The site studied here, on a GIY-YIG domain-containing protein from Pseudomonadota, poses a problem of mixed chemistry. Aromatic and aliphatic side chains lie among carboxylates and amides, so a binder must cover nonpolar surface without depriving polar groups of their partners. The structures and binding effects described below all come from computation, not measurement.

Target sequence: MANEDRIIAVYMMANRKQGALYTGVTSHLVQRVWQHREGIFGGFTQKYGCKTLVWYELHDEISTAIAREKSLKSYRRKNKINLITERNPDWKDLWFEITG

Starting nanobody (VHH): QVQLQESGGGLVQAGGSLRLSCAASGNRRDLRLIGWYRQAPGKEREFVAAIYGSSNAWYADSVKGRFTISRDNAKNTVYLQMNSLKPEDTAVYYCASRGTEYWGQGTQVTVSS

A model of the two together, with the target as the first chain:
């Protein structure tokens, strides 16, 4: 079942440059990031206003994405910041990249 | 550039149905995410429904089960089928692309009791 609207990814949301970070995994990246942006996903991101997609990593299968998410959740904050800054040094909102 | 034109609004009795259309033109990448929003007089614009790609659709809780968003890729048109309409659905309905980057001009929907 080829479905171009499935985007399997591990991702990180932030509330500001080098601010609060949320790590998640999803098989529908656009919808999930939209939920975070609207503040309706709940939990950490709703509480701390983490509405900016600052990092993501595409995967072919949800199982590899879940394993990667678990690994990333064990990272020290410094290492998560390094991942983000390496690809996205200005911490720009990647929303326009994933919706394009 | 992106151009979005809504149509299909009108006056309908409570319990009735309408189908709104959003005719879209522009760069294909700007049109992959299309959503519907609505604004009643004196209220903030609120989310109704969105579709990404061909089949990834999601809805505001207030319209789930009553409204269906769909896409005709051959015509670059997104539809909002609105069933079981209630007076509180009365609003100007807008389509938007890439979230809230590009907007149409709106179409009025009025649901009488």

Numbering runs sequentially along each chain rather than by an antibody convention. At the outset, the nanobody's CDR1 loop reaches target E4, W95 and G100, CDR2 covers target D5, I7, V30, Q31 and W34, and CDR3 meets target W95, F96 and T99. Each mutant is built from, and compared with, the current lead, initially this starting design.

## Mutant 1: L33V+G53A

It would seem that L33V+G53A leaves predicted affinity far lower. In the current lead, CDR1's L33 rests against target W95, and CDR2's G53 grazes target D5. The mutant cannot be placed reliably on the target, and the effects of shortening one side chain and adding another cannot be separated.

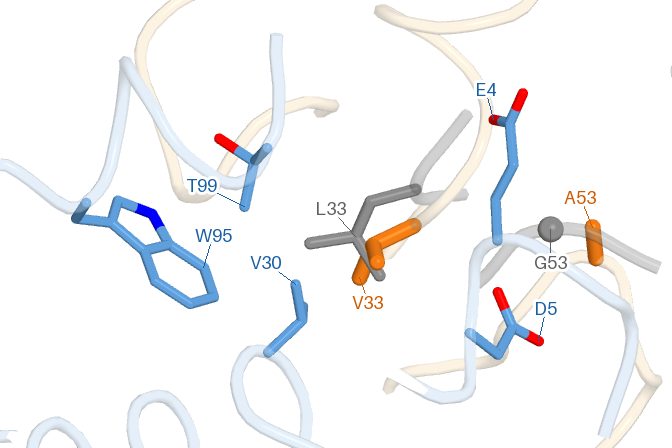
L33V+G53A near target D5, V30 and W95, with old side chains gray, new ones orange and target residues blue. These views use one predicted model apiece and draw its polar contacts as dashes; the text follows the consensus of the predictions, so the two can differ.

## Mutant 2: L33I

Should L33I be made, recognition of the target is predicted to deteriorate sharply. No dependable binding geometry emerges. Isoleucine matches leucine in size but, like valine, branches next to the backbone, which suggests that the contact with target W95 depends on shape as well as hydrophobicity.

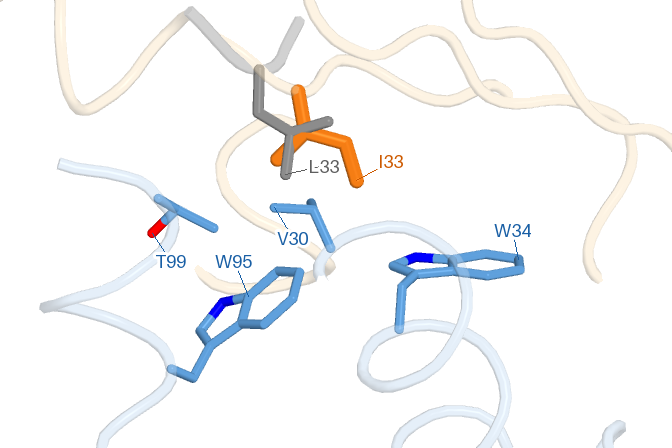
L33I beside target V30, W34, W95 and T99.

## Mutant 3: S54M+N56G

The computed consequence of S54M+N56G is roughly preserved binding, and the current lead stands. In CDR2, M54 gains a backbone hydrogen bond to target E4, which serine only brushed. Binder G56 keeps little of asparagine's contact with target D5, and binder S55 loses its hydrogen bonds to that residue. Gain and loss may cancel.

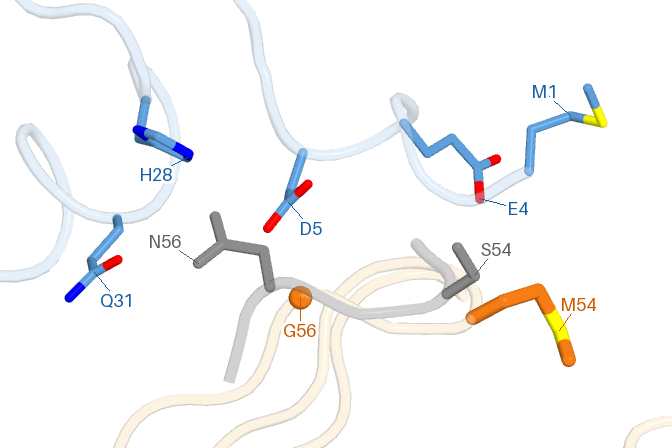
S54M+N56G near target E4, D5, H28 and Q31.

## Mutant 4: Y52R

The Y52R mutant looks like a large step backward in predicted binding. CDR2's Y52 lies against target D5, I7 and V30, whereas arginine yields no trustworthy complex. Although it could in principle pair with the aspartate, a flexible, charged chain is probably a poor replacement for a ring over aliphatic surface.

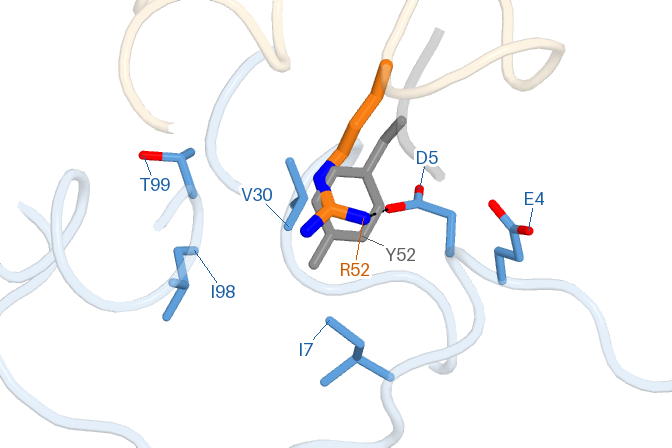
Y52R among target D5, I7, V30 and T99.

## Mutant 5: R98L

R98L appears to leave predicted affinity higher, and the mutant becomes the current lead. CDR3's R98 lay against target F96 and hydrogen-bonded to target W95, T99 and the F96 backbone; leucine only skims target W34 and W95. These contacts do not explain the gain, though sparing a charge from partial burial is one possibility.

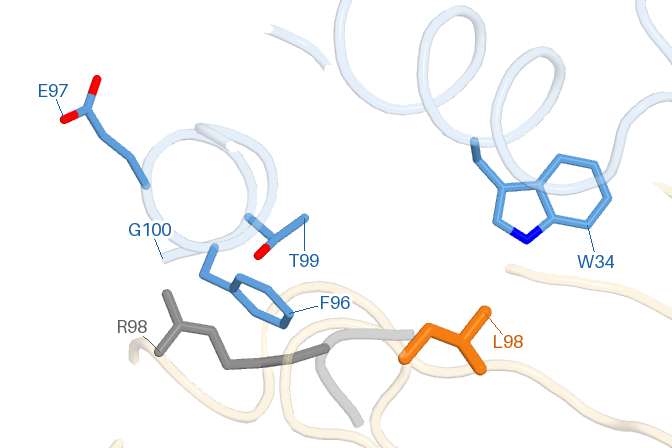
R98L near target W34, F96 and T99.

## Mutant 6: N56Y

With N56Y, recognition is expected to improve, and the edit is carried forward. Binder N56 leaned only on target D5, while tyrosine also covers target H28 and Q31 and hydrogen-bonds to the latter. The broader reach of the ring plausibly outweighs the hydrogen bonds to target D5 that binder S54 and S55 give up.

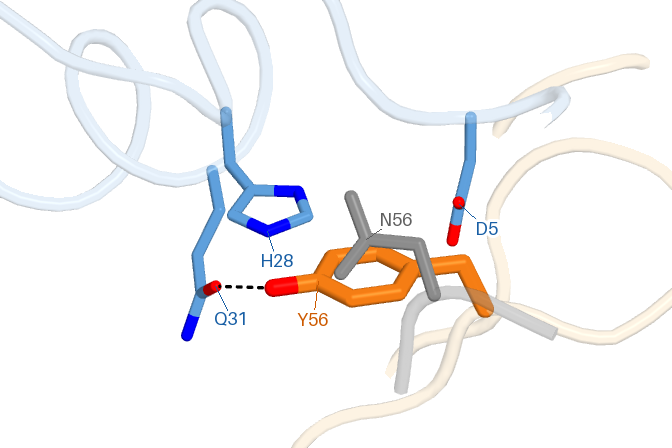
N56Y beside target D5, H28 and Q31.

## Mutant 7: Y56Q+G99Y

The predicted consequence of Y56Q+G99Y is greatly weakened binding. The binder loses its ring against target D5, H28 and Q31, and gains bulk in CDR3 where glycine lightly met target W95, F96 and T99. No reliable arrangement results, and either edit could be responsible.

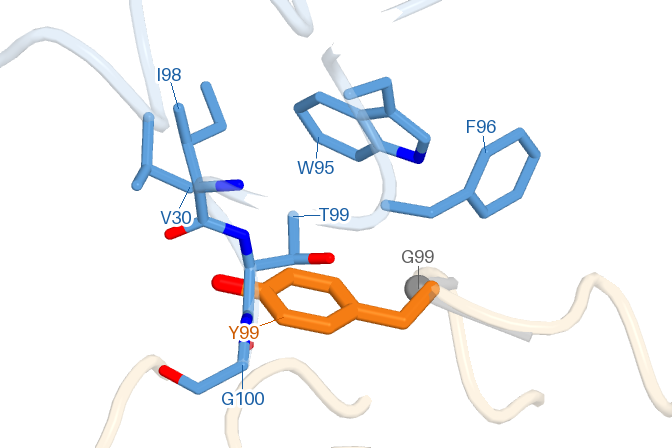
G99Y laid onto the earlier design's pose, near target W95, F96 and T99.

## Mutant 8: R29I+Y56R

The R29I+Y56R mutant looks like a major setback for modelled binding. CDR1's I29 retains arginine's contact with target G100. Binder R56 still meets target D5 and H28 and hydrogen-bonds to Q31, and new backbone hydrogen bonds reach target E4 and D5. Tyrosine's packing against target Q31 is lost, but the contacts otherwise offer little explanation.

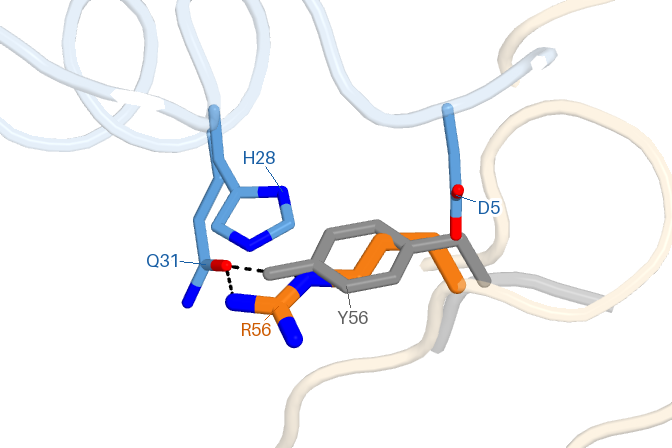
Y56R beside target D5, H28 and Q31.

## Mutant 9: W58I+G99Y

It would seem that W58I+G99Y lowers computed affinity severely. CDR2's W58 had spanned target Q31 and W34, and the mutant has no well-defined placement. Isoleucine may be too small to replace the indole, but tyrosine again replaces the glycine near target W95, so the cause is ambiguous.

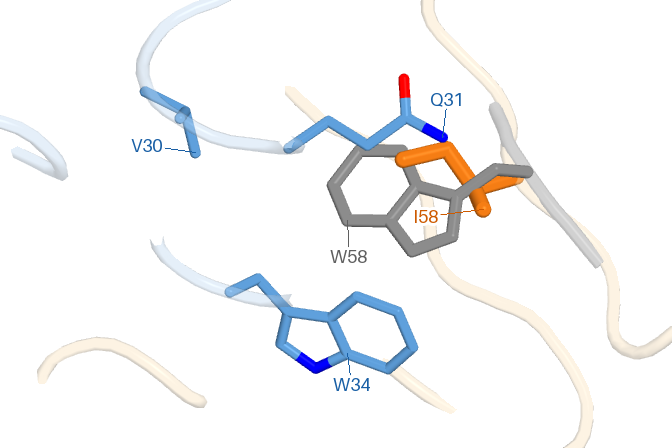
W58I laid onto the earlier design's pose, near target V30, Q31 and W34.

## Mutant 10: Y56N+W58Y

Should Y56N+W58Y be made, predicted recognition deteriorates markedly. The binder shifts: its N56 only grazes target Q31, and its Y58 keeps target W34 but exchanges Q31 for I40 and a hydrogen-bonded Q35. A new salt bridge from binder R32 to target D5 accompanies lost contact with target G100. Undoing N56Y probably contributes to the decline.

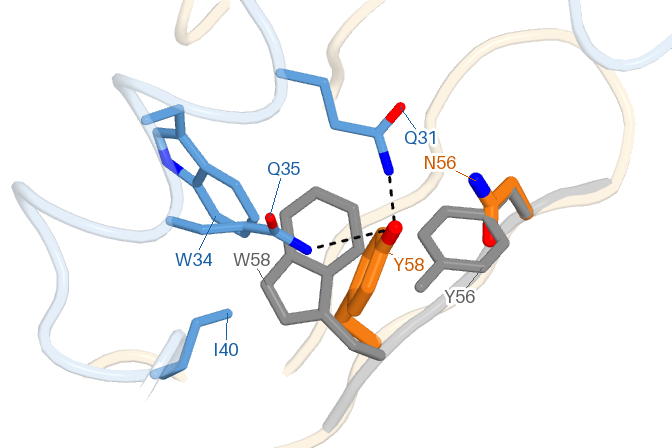
Y56N+W58Y near target Q31, W34, Q35 and I40, with the old binder laid onto the new pose.

## Mutant 11: Y52F+S54E

The modelled consequence of Y52F+S54E is strengthened binding, and both edits enter the current lead. Without its hydroxyl, the binder's ring keeps target D5, I7 and V30 but leaves T99. Binder E54 makes a backbone hydrogen bond to target D5, although its charge lies near the similarly charged target E4. Either the less polar ring or the new bond could underlie the gain.

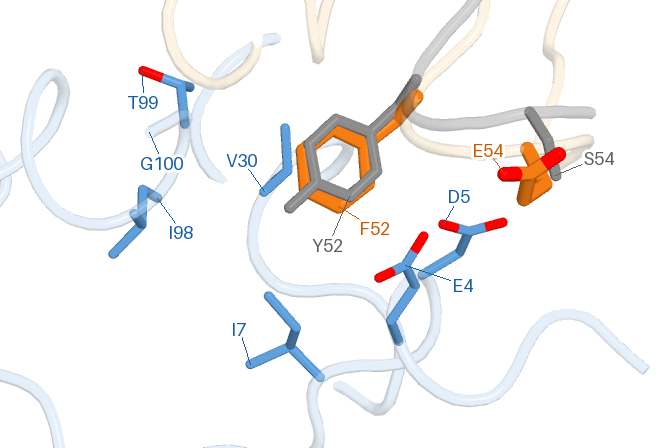
Y52F+S54E near target E4, D5, I7 and V30.

## Mutant 12: T100P+E101K

The T100P+E101K mutant looks like an improvement in predicted binding and becomes the current lead. In CDR3, P100 brushes target F96 where threonine had no stable contact, while K101 forfeits glutamate's salt bridge to target R37. New hydrogen bonds join binder Y56 to target H28 and the binder's G99 backbone to target W95, although binder Y37 and F52 release target E38 and I7, respectively. Proline may preorganize the loop, but its effect is not isolated.

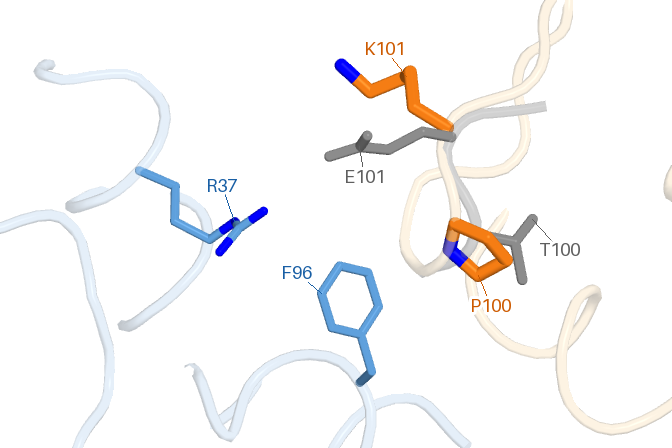
T100P+E101K near target R37 and F96.

## Mutant 13: F52Y+Y56N

F52Y+Y56N appears to leave predicted affinity much lower. Binder Y52 gains a hydrogen bond to the target's I98 backbone but leaves target D5, and binder N56 loses tyrosine's packing and hydrogen bonds with target H28 and Q31. The earlier N56Y result implicates the latter edit without excluding the former.

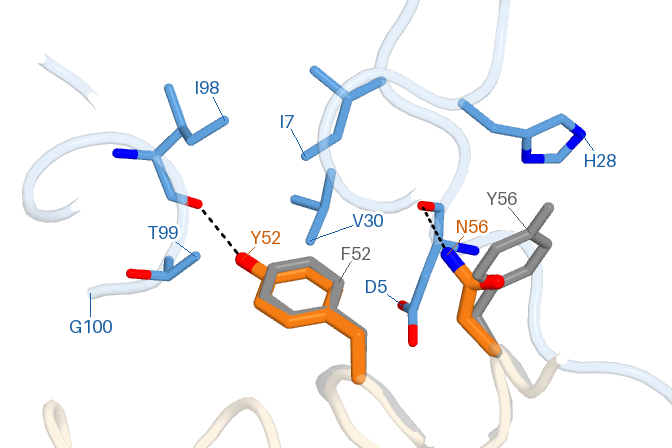
F52Y+Y56N near target D5, H28, V30 and I98.

## Mutant 14: L98F+G99Y

With L98F+G99Y, recognition is expected to deteriorate greatly. Both new CDR3 rings reach target W34, and the tyrosine hydrogen-bonds to target R37 and E38. However, both positions lose their backbone hydrogen bonds to target W95, and binder R32 and E54 lose their bonds to target D5. The added bulk seems to win contacts at the expense of more useful ones.

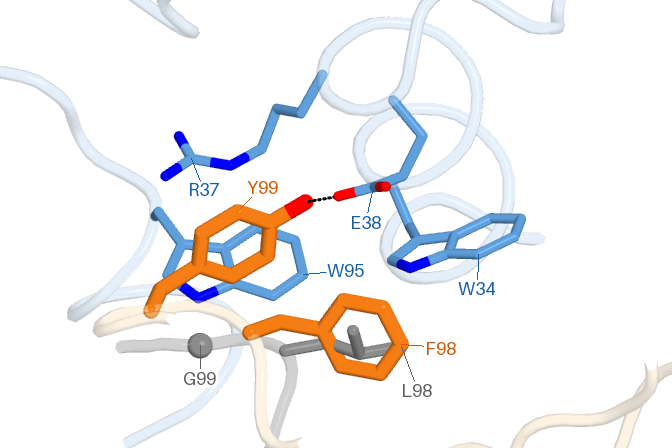
L98F+G99Y near target W34, R37, E38 and W95, with the old binder laid onto the new pose.

## Mutant 15: L98W+G99P

The predicted consequence of L98W+G99P is weakened binding. Both positions keep their backbone hydrogen bonds to target W95, while tryptophan adds contact with target W34 and E38, and proline with target F96 and T99. The cost may lie elsewhere: binder R32 and E54 again lose their bonds to target D5, and binder R29 leaves target G100.

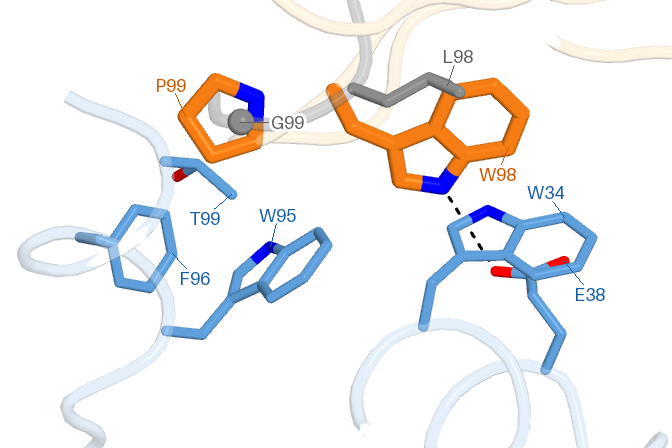
L98W+G99P among target W34, E38, W95 and F96.

## Mutant 16: Y56S+W58N

The Y56S+W58N mutant looks like a substantial loss in computed binding. Binder S56 keeps a hydrogen bond to target Q31 without tyrosine's packing, and the nanobody shifts, bringing its N58 to target Q35 and I40 and separating its L33 from target W95. Small polar groups apparently cannot hold the alignment that the rings maintain.

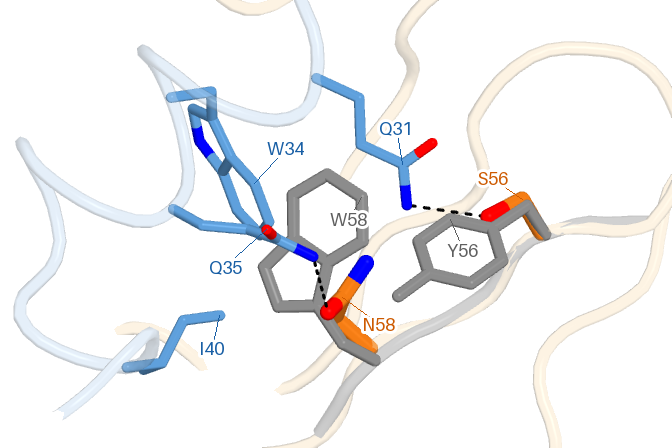
Y56S+W58N near target Q31, W34, Q35 and I40, with the old binder laid onto the new pose.

## Mutant 17: G53Y

It would seem that G53Y leaves predicted affinity far lower. Like glycine, the CDR2 tyrosine scarcely reaches target D5, yet that aspartate loses its salt bridge to binder R32 and its backbone hydrogen bond with binder E54. Glycine may permit a loop conformation that a side chain disturbs.

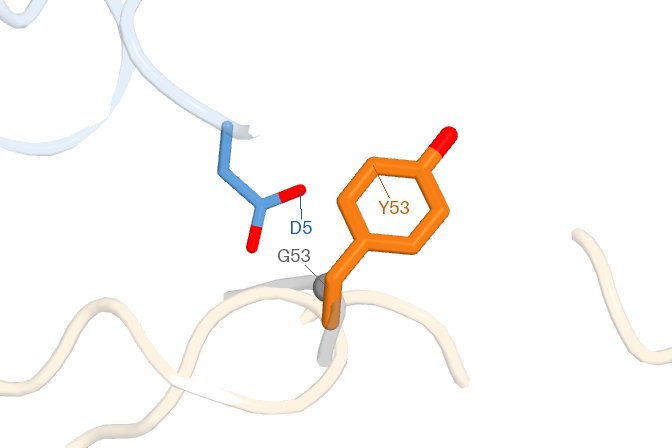
G53Y beside target D5.

## The resulting design

The best design overall carries Y52F+S54E+N56Y+R98L+T100P+E101K. It is predicted to bind far better than the starting nanobody, through a confidently modelled interface.

Final sequence: QVQLQESGGGLVQAGGSLRLSCAASGNRRDLRLIGWYRQAPGKEREFVAAIFGESYAWYADSVKGRFTISRDNAKNTVYLQMNSLKPEDTAVYYCASLGPKYWGQGTQVTVSS

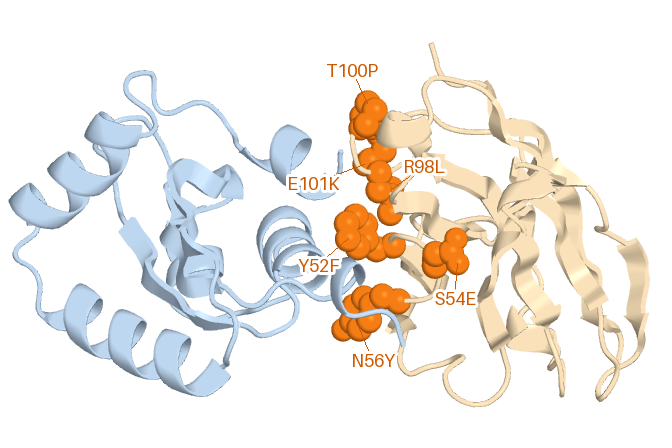
The whole final complex, with the target pale blue, the binder pale orange and side chains that differ from the start as orange spheres.

The predictions favor an aromatic CDR2, with binder F52 over target D5, V30 and T99, binder Y56 covering and hydrogen-bonding to target H28 and Q31, and binder W58 across target Q31 and W34. The evidence is most direct for Y56, since W58 is never edited alone and F52 arrives with E54. Leucine is preferred at binder position 33, against target V30 and W95, while the unedited framework residues Y37 and F47 meet target W34.

Around this core, the models favor holding target D5 through a salt bridge from binder R32 and backbone hydrogen bonds from binder E54 and S55, with glycine retained at binder position 53. In CDR3 they favor the modest L98 and G99, whose backbones bond to target W95, followed by the P100 and K101 pair. They disfavor β-branching at binder position 33, arginine at 52, bulk at 53, loss of the rings at 56 and 58, and joint enlargement of 98 and 99, even when the larger side chains add contacts.